# Fitting a helical minibinder to a MarR family regulator

This site asks a binder to cover exposed aliphatic and aromatic side chains while also accommodating the arginines and lysine among them. It belongs to a MarR family winged helix-turn-helix transcriptional regulator from Nonomuraea.

Target sequence: MSSDIPGFELPLRLLLGFRVLIDELHAELGRQGHPDMRPMHGFVMQAIGRGSTTAVDLGRTLGVSKQAAGKTIDVLERIGYVERTVDPHDTRRKIVRLTPHGVDALVRSGRIFETLRERWVGELGEERVQALVTDLRKVTPPDLFRLDTPGWFGTL

Starting binder, 86 residues: DDAEEFELELERNYLTTEAIAIIAIFIGIYFHAPDSKKEEIRETLERLTKKASKYMDREEPLDEEQIEEFREVVNEFLRSMVEFAQ

Computed backbone of the complex, before any changes:
Amino acid sequence: MSSDIPGFELPLRLLLGFRVLIDELHAELGRQGHPDMRPMHGFVMQAIGRGSTTAVDLGRTLGVSKQAAGKTIDVLERIGYVERTVDPHDTRRKIVRLTPHGVDALVRSGRIFETLRERWVGELGEERVQALVTDLRKVTPPDLFRLDTPGWFGTL
Amino acid sequence: DDAEEFELELERNYLTTEAIAIIAIFIGIYFHAPDSKKEEIRETLERLTKKASKYMDREEPLDEEQIEEFREVVNEFLRSMVEFAQ
Repeated sequence: MSSDIPGFELPLRLLLGFRVLIDELHAELGRQGHPDMRPMHGFVMQAIGRGSTTAVDLGRTLGVSKQAAGKTIDVLERIGYVERTVDPHDTRRKIVRLTPHGVDALVRSGRIFETLRERWVGELGEERVQALVTDLRKVTPPDLFRLDTPGWFGTL
Repeated sequence: DDAEEFELELERNYLTTEAIAIIAIFIGIYFHAPDSKKEEIRETLERLTKKASKYMDREEPLDEEQIEEFREVVNEFLRSMVEFAQ
């Protein structure tokens, strides 16, 4: 009976679970002063916060061309999440940094994910949610996650 | 301008990735389904794949209205998948 779950159920439930969390994150971010945040913006801003401070570095990190990374930076700058500044170690080039507004968006995102996790704990129990996360970690290689999020950015 | 067009292209790529995942899962639902349901599932899969392809295969950039239309198609696809998976 329990072993009769069709194989498609696993990716179906993972897709639905992801969709629920992302949709609720962005709805709540909108209420918290970030109505222009989209899923792709959060990932790009995380890469910038971790040190991908040039279009070249960001392109390498995200698996896109320097030109595509530059356009993404333009959008984020226009909506106030990042800024270009002079590289203190090479004044002929610019680096990208998160603005206070961008940092605020990322901090709020983390807090909202904690709230969503606790809602799932209320439904399923702490042990079950913990097991879900740890089991998924076992089957998802770390390098795949960092390199294979190009599905969110595509081939640009 | 170029930045706005690129932003819509990013959203198009996101929706395309989700549609491809849905199609793959839907095919699995089709093969698992009882024979009495297979025709209905196949017809729905074909119809929704055609609707999604209008946005996925298009050479011209999508405007904001077309992105919203594409999102609605992906949402319809997801709902149908869930219905047939039960």

The binder meets the target mainly through helix 1, with support from helix 3. Mutated positions lie in helix 1 unless noted. Each candidate is made from the best design so far, called the parent, and compared with it. All structures and binding outcomes here are computed predictions, not laboratory measurements.

## N13Q/H32A

Binder N13 has no stable contact with the target, while H32 rests against target P6 and F8. Carrying N13Q/H32A, the binder is predicted to bind about as well as the parent, which is retained. Q13 finds no partner, and A32 still reaches F8 but loses P6, suggesting that the proline contact matters little.

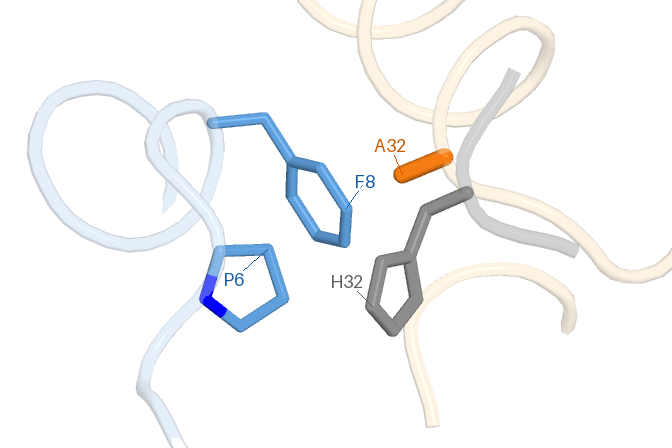
H32A beside target P6 and F8, with the old side chain in gray, the new one in orange and target residues in blue. Dashes in these pictures mark polar contacts in a single prediction; the text follows the consensus of the predictions, so the two can differ.

## I20R

Binder I20 makes no lasting contact with the target. I20R versus the parent gives a large advantage in predicted binding to the candidate, which becomes the new parent. R20 makes no lasting contact either, so the contacts do not explain the gain. Replacing a hydrophobic side chain with a charged one may favor the binder's fold or its placement.

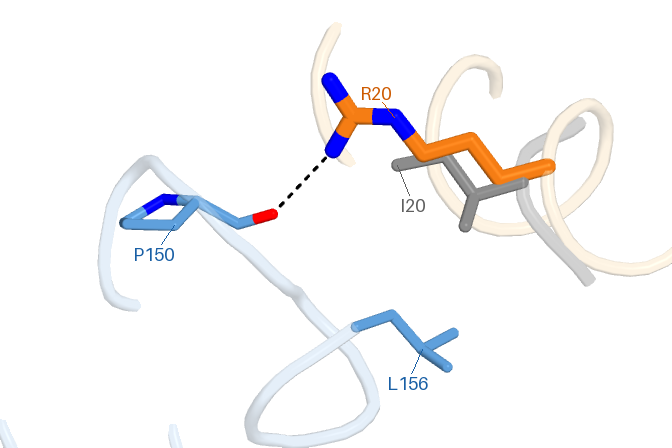
I20R with target P150 and L156.

## D1S/I25M

Binder D1, in the N-terminal loop, forms a salt bridge with target R78, and binder I25 nestles against target P11, L12 and L15. Incorporating D1S/I25M is expected to reduce affinity sharply, and the parent stays. The candidate cannot be placed reliably on the target, so its contacts are unknown. Losing the charge pair, disturbing the hydrophobic fit, or both could be responsible.

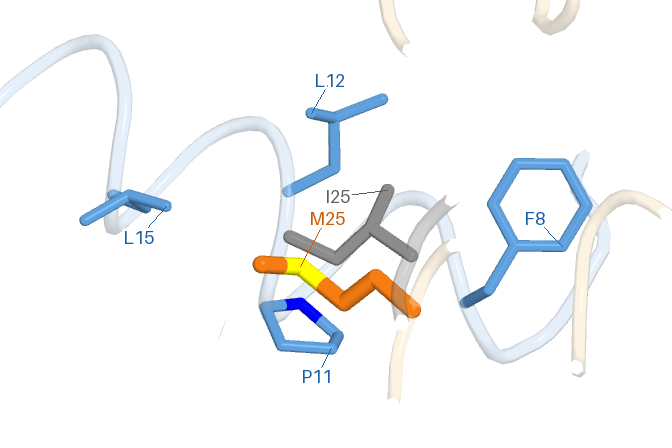
I25M with target F8, P11, L12 and L15.

## F6M/Y14E

Binder F6 lies across target A68, K71 and T72, and binder Y14 against target P39 and W152. With F6M/Y14E, predicted affinity decreases, so neither mutation is kept. M6 touches target K71 and V75, while E14 only grazes target R38, P39, M40 and W152. Both mutations remove an aromatic ring, and either could weaken the nonpolar packing.

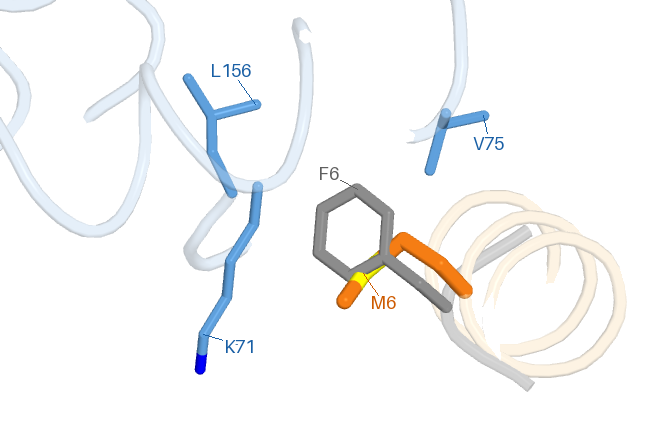
F6M with target K71, V75 and L156, the old binder superimposed on the new pose.

## A3L/G28S

Binder A3 only brushes target K71, D74, V75 and R78, and binder G28 scarcely reaches target F8. Carrying A3L/G28S, the binder improves on the parent in predicted binding, and both mutations go forward. L3 settles against target D74, V75 and R78, and S28 against F8. Larger side chains plausibly fill space left open before, though their separate contributions are unknown.

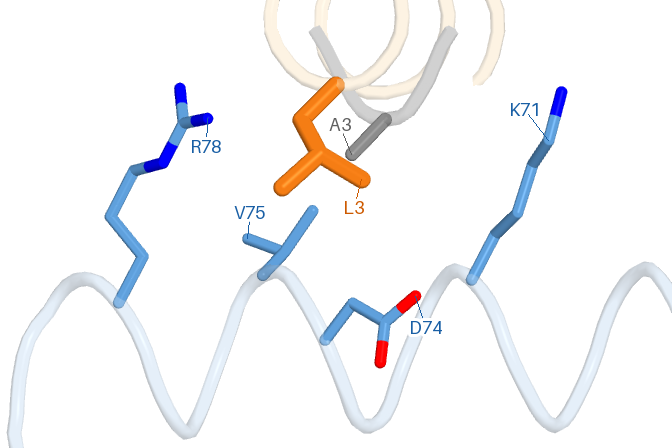
A3L with target K71, D74, V75 and R78.

## E7D/T17F

Binder E7 hydrogen-bonds to target H41 and touches V75, while binder T17 contacts target W152. E7D/T17F versus the parent gives the advantage in modelled binding to the candidate, the next parent.

D7 keeps the contacts of E7 and adds a salt bridge and a backbone hydrogen bond with target R38. Binder E11 now also leans on R38, and binder R71 no longer holds its positive charge close to it. F17 stays on target W152. The shorter acid may arrange the charges around R38 better, and the phenyl ring may cover the tryptophan better, but neither effect is isolated.

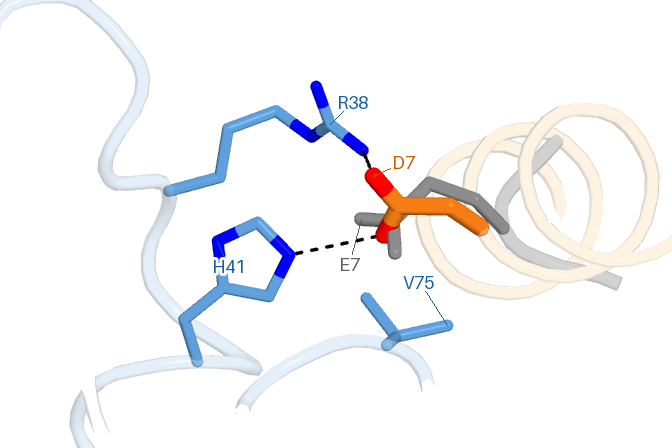
E7D with target R38, H41 and V75.

## D1E/F6R

Binder D1 pairs with target R78, and binder F6 covers target K71 and T72. Incorporating D1E/F6R is predicted to reduce affinity greatly, so the parent stands. E1 loses the salt bridge despite keeping its charge, and R6 hardly reaches K71, although binder L10 gains contact with target T72. The lost bridge and a positive charge placed near a lysine are both plausible costs.

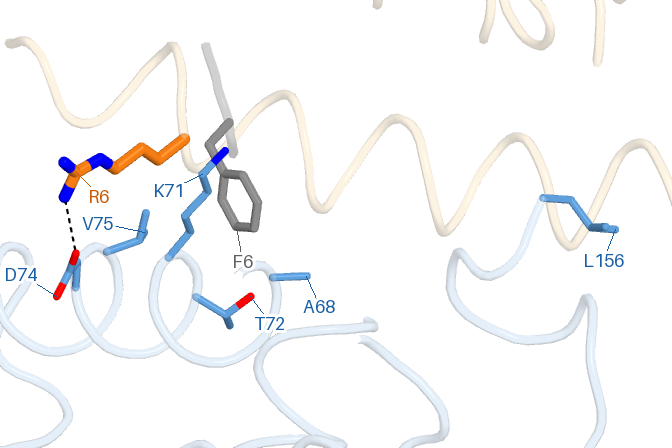
F6R with target A68, K71, T72, D74, V75 and L156.

## E5A/H32K

Binder E5 has no regular partner, and H32 touches target F8. With E5A/H32K, affinity is expected to stay about level, and the parent is kept. A5 remains out of contact, K32 still meets F8, and binder E9 picks up target L156. As with alanine earlier, position 32 appears not to need its ring.

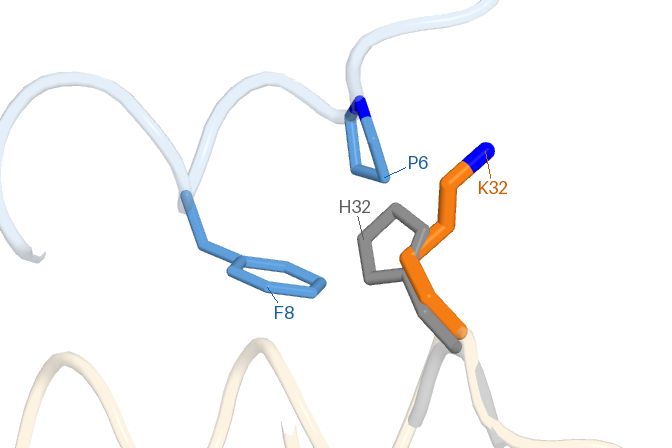
H32K with target P6 and F8.

## N13K

In this parent, binder N13 hydrogen-bonds to the backbone of target F153 and lies against F153 and L156. Carrying N13K, the binder is essentially unchanged in predicted binding, and the mutation is not adopted. K13 bonds to the backbone of target T155 instead and keeps L156, while binder E11 loses a salt bridge with target R38. One backbone hydrogen bond seems able to substitute for another here.

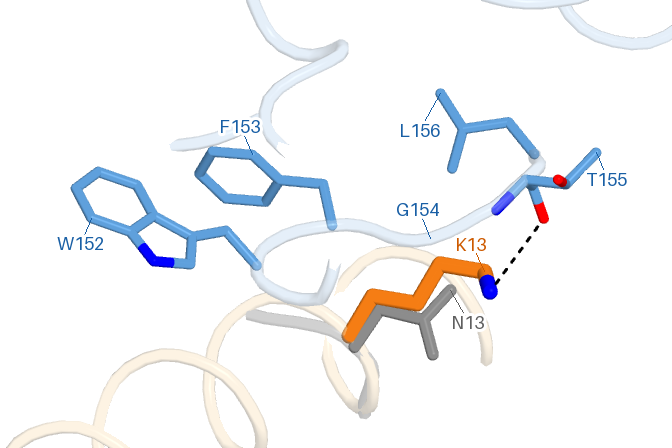
N13K with target W152, F153, G154, T155 and L156.

## F17Y

Binder F17 sits against target W152. F17Y versus the parent is roughly a tie in computed binding, so phenylalanine stays. Y17 keeps W152 and adds target P150, but binder R71 again approaches target R38, and binder E11 loses its bridge to that arginine. These shifts may offset each other, or either ring may simply serve equally well.

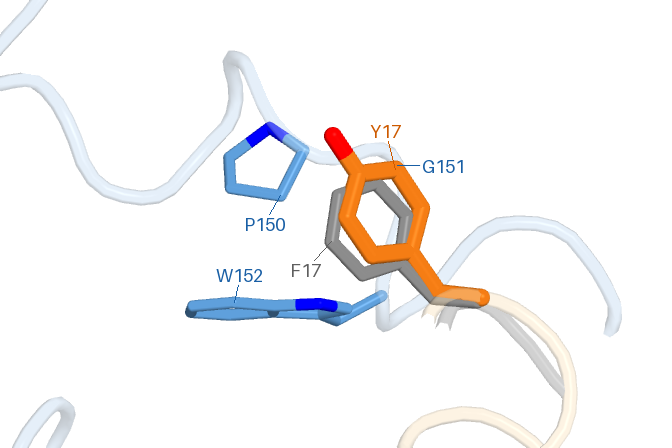
F17Y with target P150, G151 and W152.

## E9N/S28R

Binder E9 has no persistent contact, and S28 touches target F8. Incorporating E9N/S28R is not predicted to alter affinity appreciably, and the parent remains. N9 stays free and R28 still meets F8. Binder N13 gains a hydrogen bond to the backbone of target W152, while the bridge from binder E11 to target R38 lapses. Position 28 apparently has room for a much longer side chain.

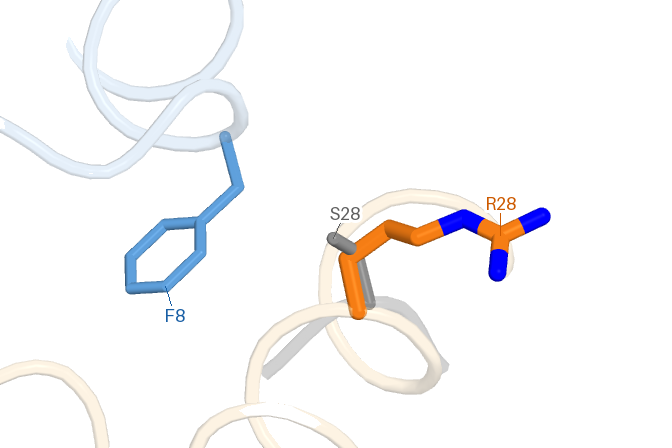
S28R with target F8.

## Y14S/N75F

Binder Y14 covers target P39 and M40, and binder N75, in helix 3, hydrogen-bonds to target R19. With Y14S/N75F, predicted affinity falls steeply, and the pair is discarded. S14 only skims target W152, and F75 holds no contact. Target R38 also loses its salt bridge with binder D7 and its packing with binder E11. Removing the ring, the hydrogen bond or both may loosen the neighboring interface.

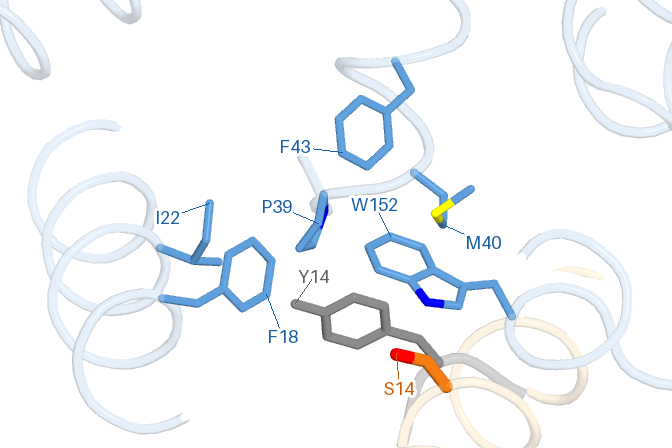
Y14S with target F18, I22, P39, M40, F43 and W152.

## I29V

Binder I29 leans on target F8. Carrying I29V, the binder about matches the parent in modelled binding, and isoleucine is retained. V29 keeps the contact, so the extra carbon of isoleucine seems to add little.

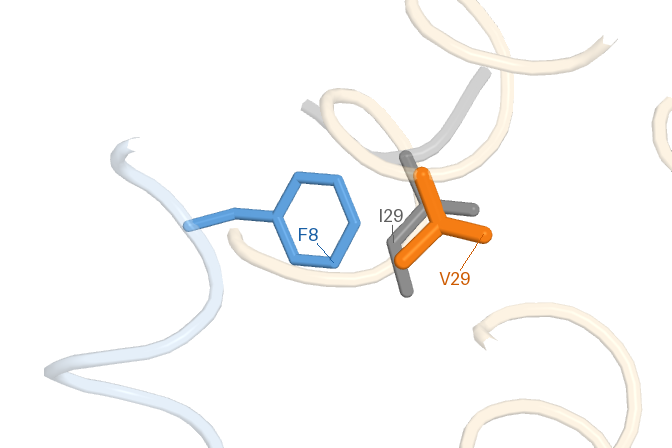
I29V with target F8.

## E9Q

Binder E9 does not consistently engage the target. E9Q versus the parent comes out about even in predicted binding, leaving the parent in place. Q9 reaches target L156, but that contact is presumably too peripheral to matter.

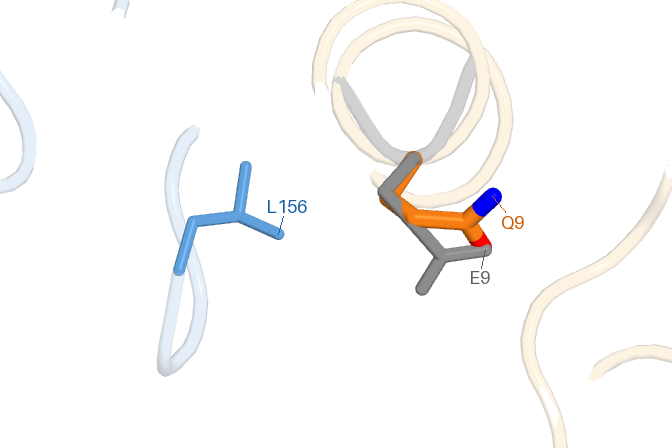
E9Q with target L156.

## L3A/F6A

Binder L3 rests on target D74, V75 and R78, and binder F6 on target K71 and T72. Incorporating L3A/F6A is expected to reduce affinity, so both larger residues stay. A3 makes only glancing contacts, and A6 keeps K71 but loses T72. Thinner coverage of this target helix is the likely cause, though it cannot be assigned to one position.

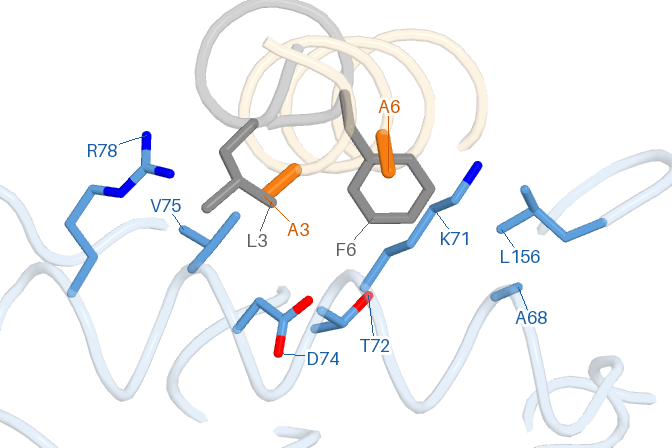
L3A/F6A with target A68, K71, T72, D74, V75, R78 and L156.

## F6I/I29F

Binder F6 contacts target K71 and T72, and binder I29 contacts target F8. With F6I/I29F, computed affinity drops by a wide margin, and the parent is kept. I6 trades T72 for target V75, while F29 stays on F8. Binder I25 gains contact with F8 as binder S28 loses it, and binder Y14 gains target F18. Both mutations preserve hydrophobicity, so shape is the likely problem: branching at position 6, bulk at 29, or both.

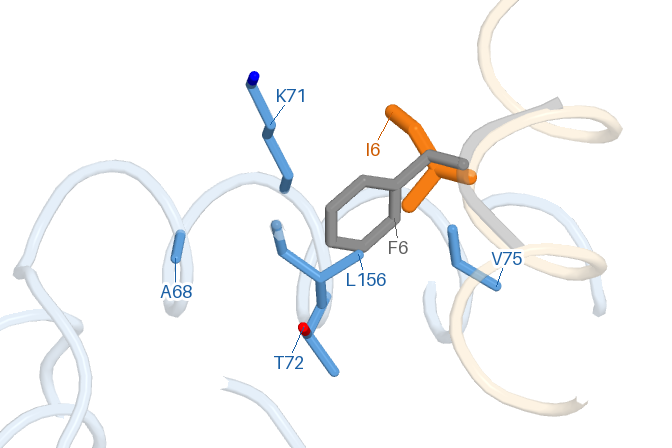
F6I with target A68, K71, T72, V75 and L156.

## L3M/E4F

Binder L3 fits against target D74, V75 and R78, and binder E4 just reaches R78. Carrying L3M/E4F, the binder is severely impaired in predicted binding relative to the parent, and neither mutation goes forward. M3 loses V75, and F4 finds no partner. Binder E11 loses its bridge to target R38, and binder E18 its packing against target R19. A poorer fit at position 3 or the loss of an acid near R78 may shift the helix.

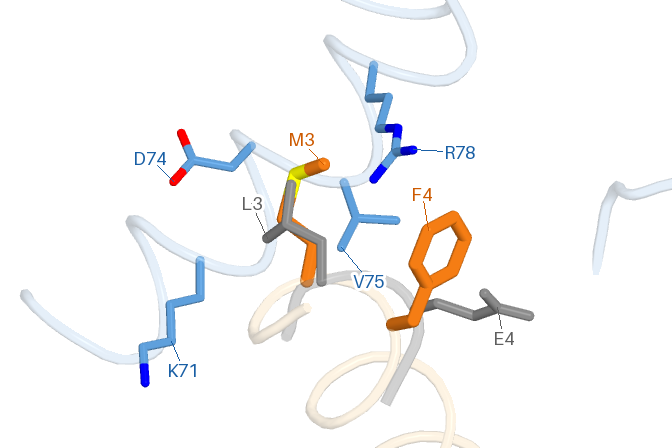
L3M/E4F with target K71, D74, V75 and R78.

## L10M/E11R

Binder L10 sits among target M40, F153 and L156, while binder E11 lies against target R38 and forms a salt bridge with it. L10M/E11R versus the parent gives a large predicted binding advantage to the parent, which stays. M10 loses L156, and R11 puts a positive charge beside R38. Binder D7 also loses its hydrogen bond to target H41, and binder Y14 its contact with target M40. Other candidates lose the E11 bridge without evident cost, so repulsion or altered packing is a likelier cause than the missing bridge alone.

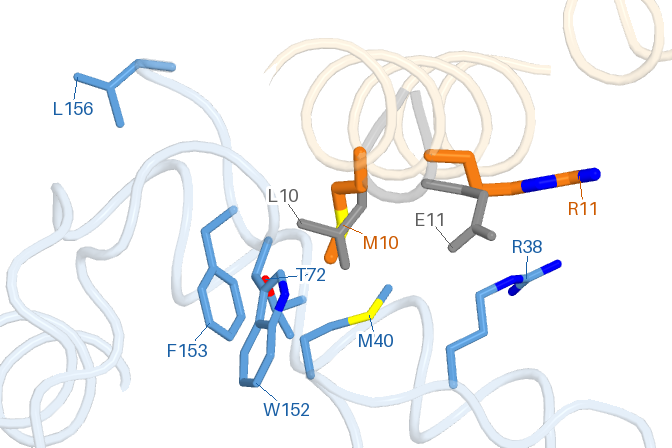
L10M/E11R with target R38, M40, T72, W152, F153 and L156.

## The design carrying A3L/E7D/T17F/I20R/G28S

The best design overall combines I20R, A3L/G28S and E7D/T17F. It is predicted to bind far better than the starting binder, and its interface is modelled with confidence.

Final sequence: DDLEEFDLELERNYLTFEARAIIAIFISIYFHAPDSKKEEIRETLERLTKKASKYMDREEPLDEEQIEEFREVVNEFLRSMVEFAQ

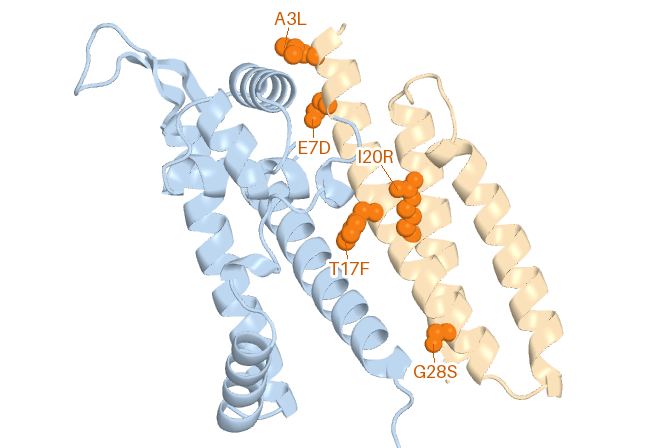
The final complex, with the target in pale blue, the binder in pale orange and the side chains that differ from the start as orange spheres.

## What this target wants from a binder

The predictions favor a well-fitted hydrophobic face along helix 1. Binder L3 and F6 cover the target helix running from K71 to R78, binder L10 and Y14 meet the patch around target M40, and phenylalanine or tyrosine at binder position 17 covers target W152. Binder I25 and isoleucine or valine at 29, together with L78, M81 and V82 in helix 3, cover the target stretch from F8 to L16.

They also favor acidic or polar partners for the target's arginines: binder D1 for R78, D7 and E11 for R38, and E18 and N75 for R19. Arginine at binder position 20 is strongly favored despite having no stable contact. Binder positions 5, 9, 13, 28 and 32 tolerate the alternatives tried, and extra contacts there need not improve predicted binding.

The predictions disfavor designs that remove the rings at binder positions 6 or 14, replace D1 or L3, or put positive charge beside target R38 or K71. These warnings all come from paired mutations, so the accompanying changes, including E4F, L10M, I25M, I29F and N75F, deserve the same caution.